Substitutions at a nanobody interface with a Corynebacterium envelope stress protein

A helical phenylalanine, set among alanines and bordered by aspartates, is the most distinctive residue of this site on the target, an Asp23/Gls24 family envelope stress response protein from Corynebacterium. All structures and binding effects described here are computed, and none is measured.

Target sequence: MMIDIDDATFAQAAVLAIDGVAAMHPGRYGEVALLYPNERVVGLKPLSRDGEEGLEAHVVVDVDAGRNVYDVAEAVRHAVRSATGLNVVDVTIGDVISSSQGASGPDNETKRQL

Starting nanobody (VHH) sequence: DVQLQESGGGLVQAGGSLRLSCAASGSTSGITIFGWWRQAPGKEREFVARILRNGLTNLADSVKGRFTISIDSAENTLALQMNRLKPEDTAVYYCFATDYGDYWGQGTQVTVSS

In silico complex, binder last:
């Protein structure tokens, strides 16, 4: 089942609006995107689990937002579910940054899939 | 903890207009998506419209061009302007909001007579 581009675009915008989300993450090789004839929606990827269609959402988290990483991930999950109607949503934190300290936040060790 | 309260429902003739309002109170700063859903007797609850705090909207095909969703962030008030109403728009309309969980109002009845 293909996600309508308007729903995908809304989902991406909703995720980016979450306090604690700095960016969508494109994956290590740019592979995390929904693809349409003339568009890409970065940070969302098709997922199938036990025959049910879903999405992966990949994000960059900003620790200076002060939110627990798990709470940010849950907010992302709910935003994608609400925007698309899909029940199966996985969230991957592809990177963590600290916007108040320029570039280098903690380190890559805080990256994980939730 | 978020509470949502709808108002503005009622009886209207086909072709008429109604404006629904939803007041959000409690811990609302984390909410990313606001919206409206409706449920007609004997049917499942269906999506009507959703909006982000930045004003981006997404509407069901059945109401595009007739309904407009808006949000007043200063007053945490969501509105649904419903124009050119049809008997098939008759339903209980629910205000909806999401953060890391879903919040629903108690619903307001809209009845469109022919």
């Amino acid at each position: 089942m293909m996600i309508d581009i308007d729903d995908a675009t809304f989902a991406q915008a909703a995720v980016l609006a979450i306090d604690g989300v700095a960016a969508m993450h494109p994956g290590r090789y740019g592979e995390v995107a929904l693809l349409y004839p003339n568009e890409r929606v970065v940070g969302l990827k098709p997922l199938s689990r036990d025959g049910e269609e879903g999405l992966e959402a990949h994000v960059v988290v900003d620790v200076d937002a002060g939110r627990n990483v798990y709470d940010v991930a849950e907010a992302v999950r709910h935003a994608v579910r609400s925007a698309t109607g899909l029940n199966v949503v996985d969230v991957t934190i592809g990177d963590v940054i600290s916007s108040s300290q320029g570039a280098s936040g903690p380190d890559n060790e805080t990256k994980r899939q939730l | 903890d978020v509470q949502l309260q709808e108002s503005g429902g009622g009886l209207v003739q086909a072709g008429g207009s109604l404006r629904l309002s939803c007041a959000a109170s409690g811990s609302t700063s984390g909410i990313t998506i606001f919206g409206w859903w409706r449920q007609a007797p004997g049917k499942e609850r269906e999506f009507v419209a959703r909006i982000l705090r930045n004003g981006l909207t997404n509407l069901a095909d059945s109401v595009k061009g007739r309904f407009t969703i808006s949000i007043d962030s200063a007053e945490n008030t969501l509105a649904l302007q419903m124009n050119r109403l049809k008997p098939e728009d008759t339903a209980v309309y629910y205000c909806f909001a999401t953060d890391y969980g879903d919040y629903w109002g108690q619903g307001t009845q809209v009845t469109v007579s022919s």

Numbering runs sequentially along each chain and follows no antibody scheme. In the starting model, binder Ile33 in CDR1 and Arg50, Leu52, Leu56 and Asn58 in CDR2 gather around that phenylalanine, target Phe10. CDR3 lies along the helical stretch from target Glu74 to Ser82. Each variant is built from and compared with the current lead, initially the starting design.

Model output for G30R with T32V indicates improved binding to the target. In CDR1, Thr32 rests against target Ile18, whereas Val32 meets Ala14, a suitable partner for a small nonpolar side chain. Binder Gly30 has no steady contact, while Arg30 lies against target Arg67 despite their like charges. Binder Asn58 also gains a hydrogen bond to target Asp7. The benefit cannot be assigned to either substitution, and both are carried forward.

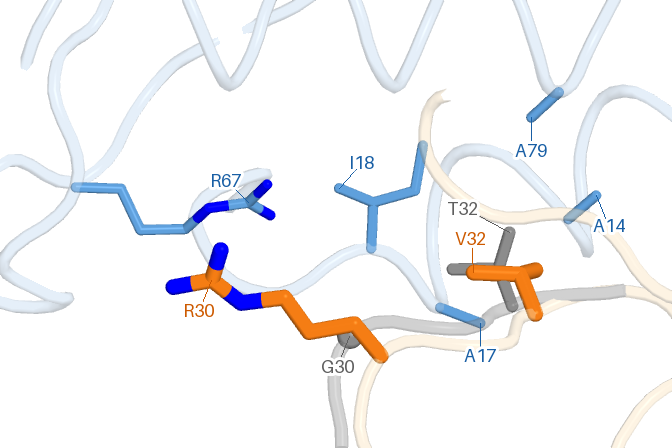
T32V and G30R are shown near target Ala14, Ile18 and Arg67, with old side chains in gray, new ones in orange and target residues in blue. In every panel, a dashed line is a polar contact in that particular model; the text follows the consensus of the predictions, so the two can differ.

With R50L and T98R in place, predicted binding falls sharply. In the current lead, binder Arg50 contacts target Phe10 and Ala83 and hydrogen bonds to the backbone of Ser82 and Ala83, while Thr98 in CDR3 hydrogen bonds to target His78. The variant cannot be placed reliably on the target. A leucine side chain cannot donate hydrogen bonds, which may contribute, as may the extra bulk at position 98. Neither substitution is kept.

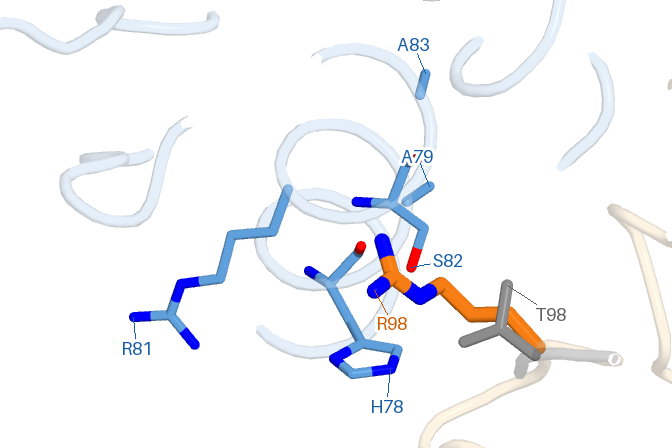
T98R is overlaid on the current lead's pose near target His78, Arg81 and Ser82.

The predicted affinity of the Y100F and D102S variant is much lower than that of the current lead. In CDR3, Tyr100 hydrogen bonds to target Arg67. Phe100 lacks the hydroxyl for this, although it lies along target Asp71, Glu74 and Ala75 and makes a backbone hydrogen bond to His78. Binder Ser102 loses the aspartate's hydrogen bond to target His78, and binder Ile33 loses target Ala79 and Ala83. A new salt bridge from binder Arg50 to target Asp7 apparently does not compensate, and the current lead stands.

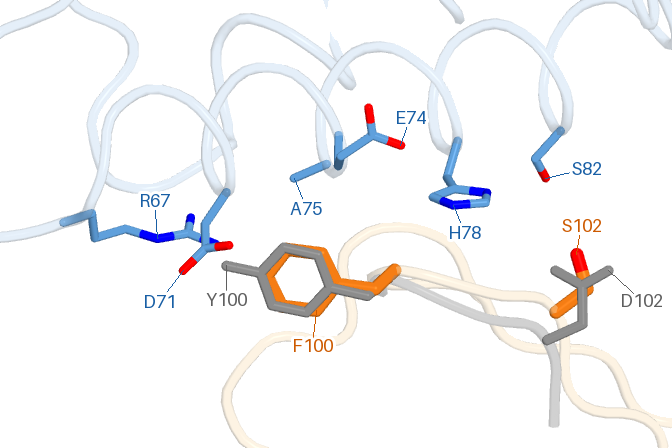
Y100F and D102S are shown with target Arg67, Asp71, Glu74, Ala75 and His78.

On a computed assessment, L56K with D102G seems to hurt binding severely, and the pair is dropped. Binder Leu56 normally rests on target Phe10, and binder Asp102 bonds to target His78. No dependable arrangement emerges for the variant. Placing a charge beside the ring and removing a hydrogen-bonding side chain are both plausible costs.

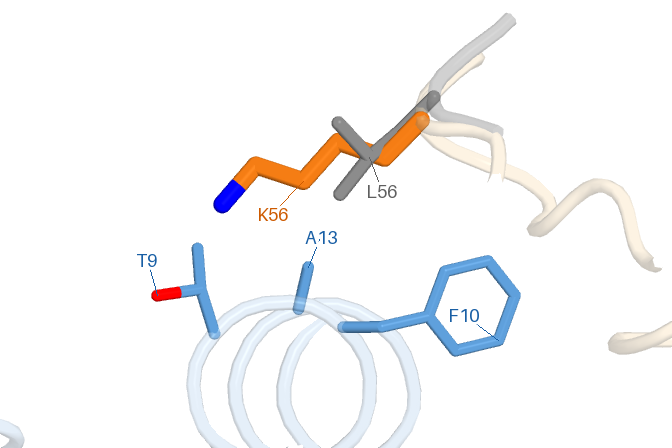
L56K is superimposed on the current lead's pose beside target Thr9, Phe10 and Ala13.

If R50Y and Y100F were made, binding would be expected to suffer greatly. Tyrosine is unlikely to reproduce the hydrogen bonds from binder Arg50 to the target backbone at Ser82 and Ala83, and phenylalanine removes the hydroxyl available to target Arg67. These remain inferences, because the variant's position on the target is uncertain. The current lead is retained.

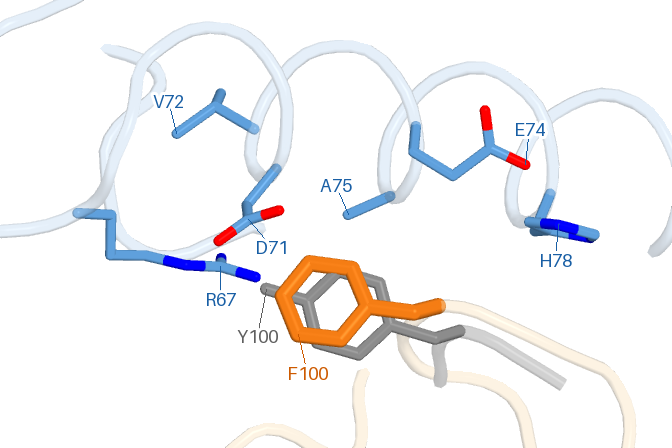
Y100F is shown near target Arg67, Asp71 and Ala75.

For the L52F and Y100Q variant, modelled affinity declines steeply. Binder Leu52 fits against target Phe10, Ala13 and Ala14, where a larger, rigid ring may lack room. Glutamine also gives up the aromatic surface that binder Tyr100 presents to target Arg67, Asp71 and Ala75. No reliable complex is available to distinguish these effects, and both substitutions are discarded.

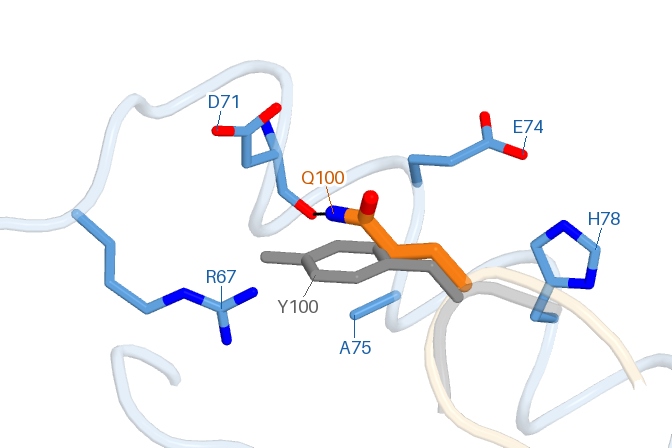
Y100Q is shown alongside target Arg67, Asp71, Ala75 and His78.

Model output for R30E with D102T indicates impaired binding. Binder Glu30 replaces a like-charge pairing with a salt bridge to target Arg67, and binder Arg50 gains one to target Asp7. However, binder Thr102 loses the bond to target His78 and only grazes Ser82. Binder Ile33, Leu56 and Asn58 also lose their respective links to target Ala83, Phe10 and Asp7. The losses appear to outweigh the better charge matching, so the current lead is unchanged.

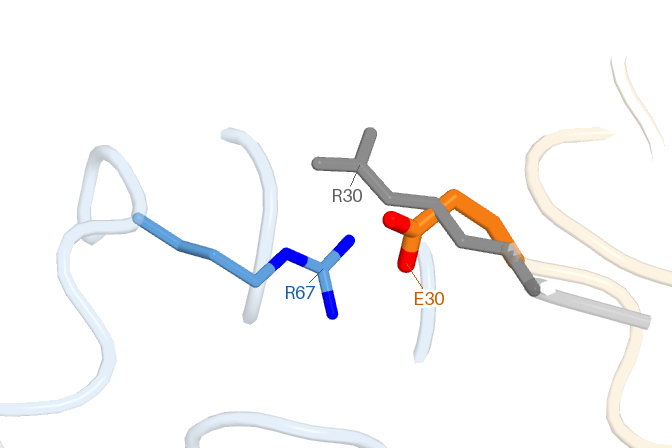
R30E is shown beside target Arg67.

With L52F and N58M in place, computed binding drops far below that of the current lead, which is kept. Both original CDR2 residues touch target Phe10, and binder Asn58 adds a hydrogen bond to target Asp7 that methionine cannot supply. The new contacts are unresolved. A second large loss involving L52F is consistent with crowding, although that substitution is not tested alone.

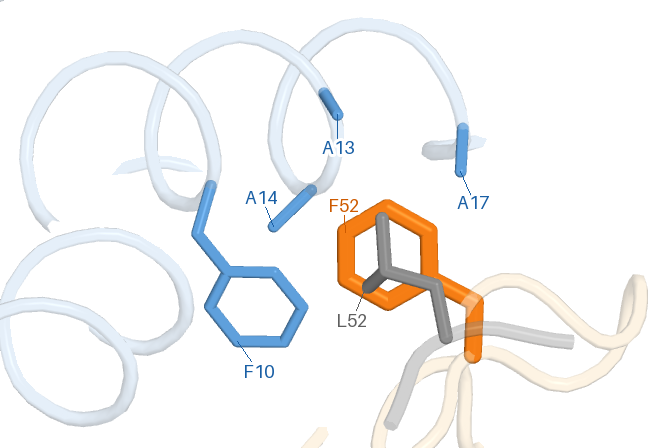
L52F is shown with target Phe10, Ala13, Ala14 and Ala17.

The I33V variant's affinity for the target appears far lower in the model than that of the current lead. Binder Ile33 spans two helical segments, touching target Phe10 and Ala14 on one and Ala79, Ser82 and Ala83 on the other. Valine is only one carbon smaller, yet it yields no well-defined complex. This isolated substitution suggests that the full reach of isoleucine is needed to fill the nonpolar space, and Ile33 stays.

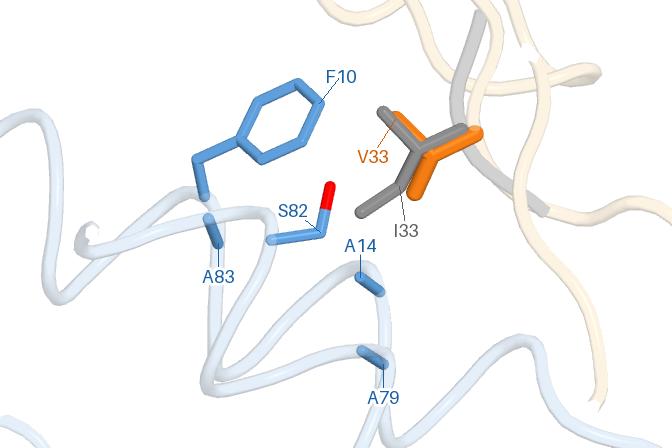
I33V is shown among target Phe10, Ala14, Ala79, Ser82 and Ala83.

By calculation, R30E with Y100S seems roughly neutral for binding. Binder Glu30 forms a salt bridge with target Arg67 but approaches the like charge of Asp19. Binder Ser100 gives up the tyrosine's contacts with target Arg67 and Asp71, keeps Ala75 and makes a backbone hydrogen bond to His78. Binder Ile33 and Asn58 lose their links to target Ala83 and Asp7, respectively. A ring at position 100 thus appears dispensable in this pairing, but the variant is not adopted.

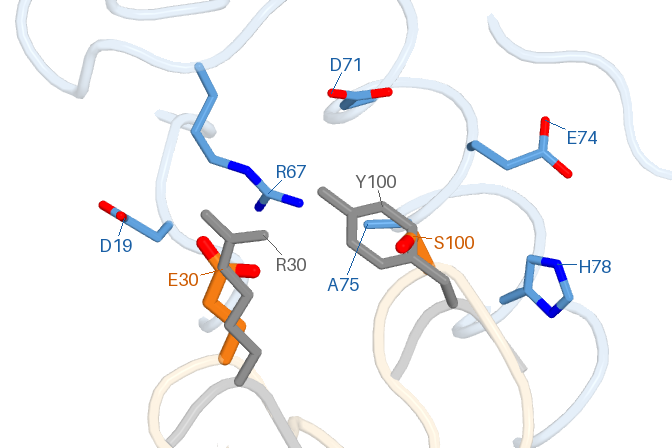
Y100S and R30E are shown with target Asp19, Arg67, Ala75 and His78.

If V32W and Y100I were introduced, binding would, by prediction, be badly compromised. Binder Val32 touches target Ala14, and Trp32 extends this to Ala17, Ile18, His78 and Ala79. Meanwhile, binder Ile33 loses target Ala79 and Ala83, suggesting that the bulky indole displaces its neighbour. Binder Ile100 lies on target Asp71, Glu74 and Ala75 without the tyrosine's bond to Arg67, and binder Asn58 loses its bond to target Asp7. The pair is rejected despite the tryptophan's broader footprint.

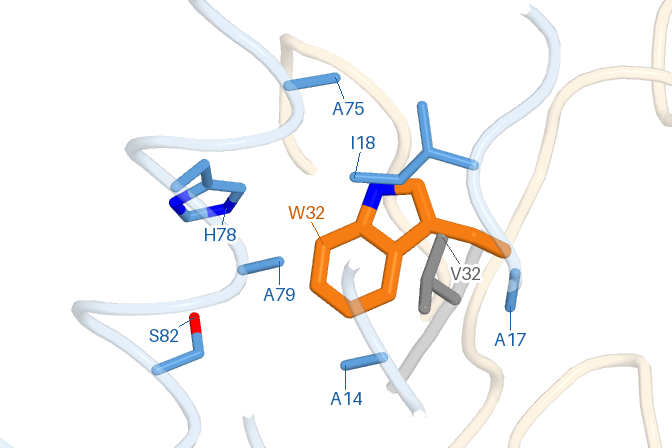
V32W is shown near target Ala14, Ala17, Ile18, His78 and Ala79.

For the I51V and L52H variant, predicted affinity declines sharply. Binder Ile51 only brushes target Phe10, whereas binder Leu52 covers that ring along with target Ala13 and Ala14. Polar histidine plausibly suits this nonpolar patch poorly, though valine could also alter how CDR2 is supported. The model settles on no trustworthy placement, and neither substitution is retained.

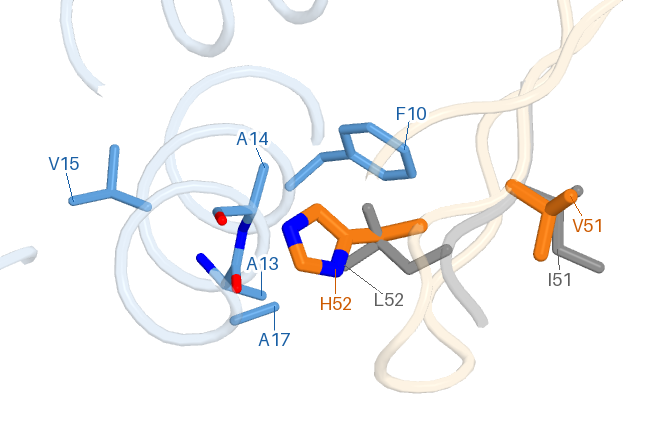
L52H and I51V are overlaid on the current lead's pose near target Phe10, Ala13 and Ala14.

Model output for I33L with D102M points to greatly impaired binding, with no clear bound arrangement. Leucine matches the size of binder Ile33 but branches differently, so it may fit less well between target Phe10 and Ala79. Methionine also removes the carboxylate that bonds to target His78. Either could account for the result, and the current lead remains.

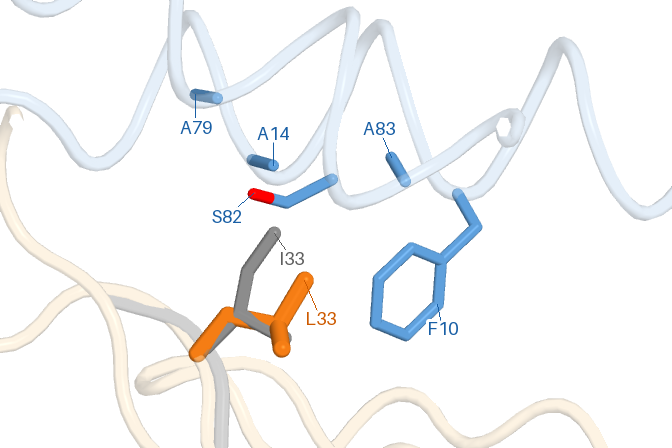
I33L is laid onto the current lead's pose among target Phe10, Ala14, Ala79 and Ala83.

With T57S in place, predicted binding rises. The substitution removes a methyl group from a CDR2 residue that makes only glancing contact with target Phe10, both before and after. The contacts do not explain the gain. Ser57 becomes part of the current lead.

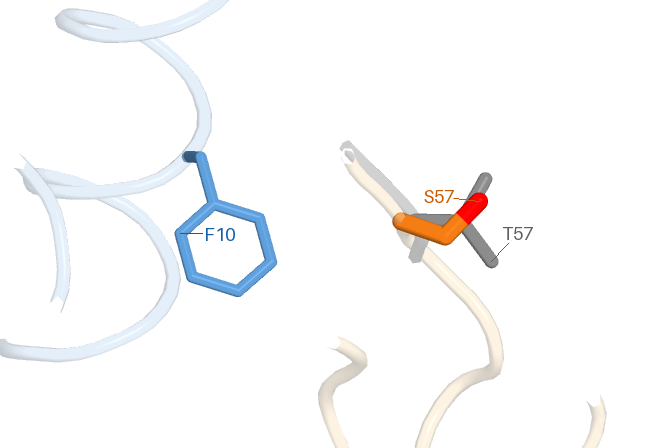
T57S is shown near target Phe10.

The modelled affinity of the N58R and G101R variant is higher than that of the current lead. Binder Asn58 hydrogen bonds to target Asp7, whereas the longer, positive Arg58 forms salt bridges with target Asp4, Asp6 and Asp7 while still touching Phe10. Binder position 101 remains marginal to target His78. Elsewhere, binder Arg30 gains contact with target Asp19, while binder Thr98 and Tyr100 lose their respective hydrogen bonds to target His78 and Arg67. Charge pairing at the aspartate cluster is a plausible explanation, but neither substitution is isolated. Both are carried forward.

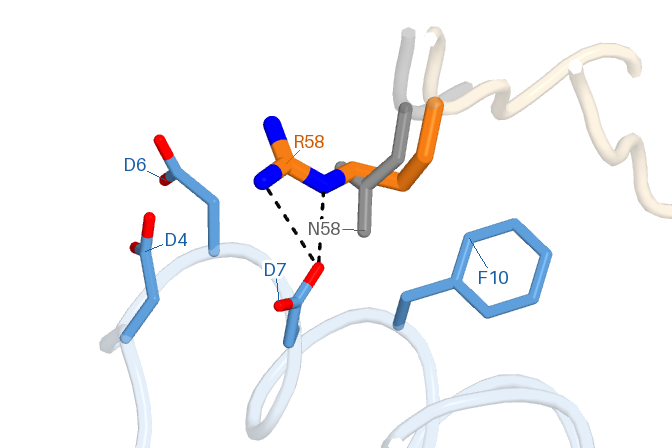
N58R is shown with target Asp4, Asp6, Asp7 and Phe10.

In the prediction, R58G with Y100I seems to hurt binding, and the variant is set aside. Binder Gly58 loses the arginine's salt bridges and its contact with target Phe10, while binder Ile100 preserves the tyrosine's contacts with target Asp71, Glu74, Ala75 and His78. Binder Arg50 gains a salt bridge to target Asp7 but loses its bond to the Ser82 backbone. The pattern fits a useful role for Arg58 without excluding a cost from isoleucine.

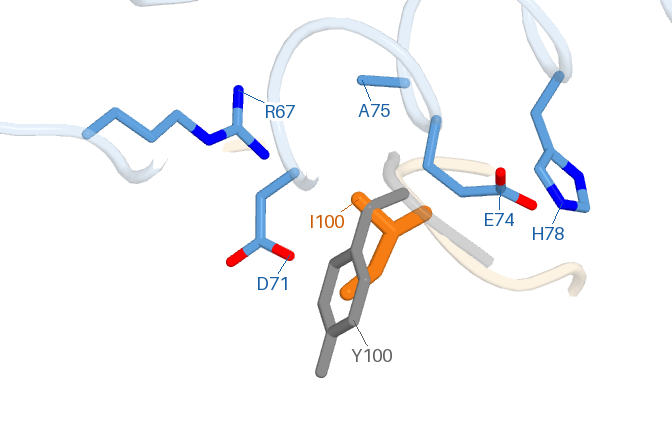
Y100I is shown beside target Asp71, Glu74, Ala75 and His78.

If Y100P and R101I were made, binding would be expected to stay about level. Binder Pro100 gives up target Asp71 and Glu74 but rests on Ala75 and His78 and keeps the backbone hydrogen bond to the latter. Binder Ile101 loses the arginine's faint contact. Binder Ile33 regains target Ala83 and binder Thr98 its bond to target His78, possibly offsetting losses that include binder Phe96 leaving target Ser82. The current lead is kept.

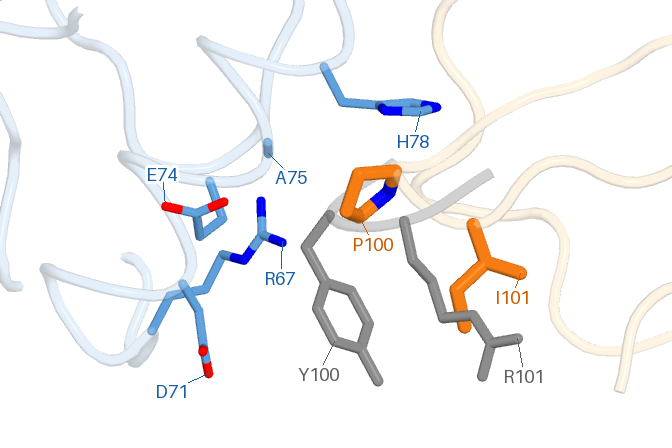
Y100P and R101I are shown near target Asp71, Glu74, Ala75 and His78.

The best design overall carries G30R, T32V, T57S, N58R and G101R. It is predicted to bind far better than the starting nanobody, and its interface is modelled with confidence.

Final sequence: DVQLQESGGGLVQAGGSLRLSCAASGSTSRIVIFGWWRQAPGKEREFVARILRNGLSRLADSVKGRFTISIDSAENTLALQMNRLKPEDTAVYYCFATDYRDYWGQGTQVTVSS

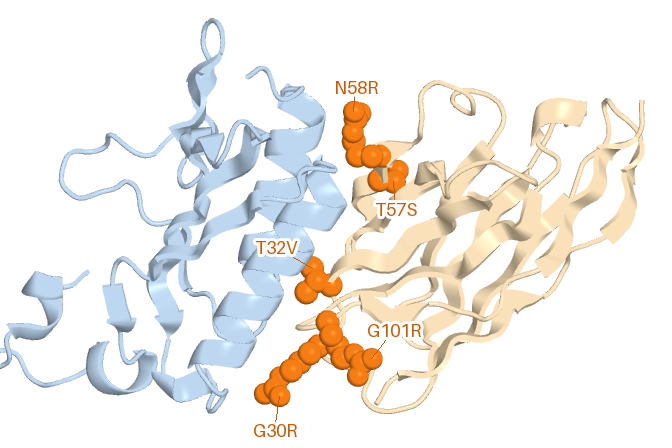
The final complex is shown with the target in pale blue, the binder in pale orange and the side chains that differ from the start as orange spheres.

The predictions favor a closely fitted aliphatic core around target Phe10 and the nearby alanines, supplied by binder Ile33, Leu52 and Leu56 with a small Val32 alongside. The evidence is most direct for Ile33. Around this core, they favor binder Arg58 facing the target's aspartate cluster, binder Arg50 bonding to the target backbone at Ser82 and Ala83, and binder Asp102 bonding to target His78. Binder Ser57 is preferred to threonine for reasons that remain unclear.

Binder positions 30, 100 and 101 appear more permissive, since either charge at 30, serine or proline at 100 and isoleucine at 101 are tolerated in particular combinations. The predictions argue against shortening Ile33. With the caution due to paired substitutions, they also disfavor leucine at 33, tryptophan at 32, rings at 52, lysine at 56, phenylalanine, glutamine or isoleucine at 100, and removal of Arg50, Arg58 or Asp102.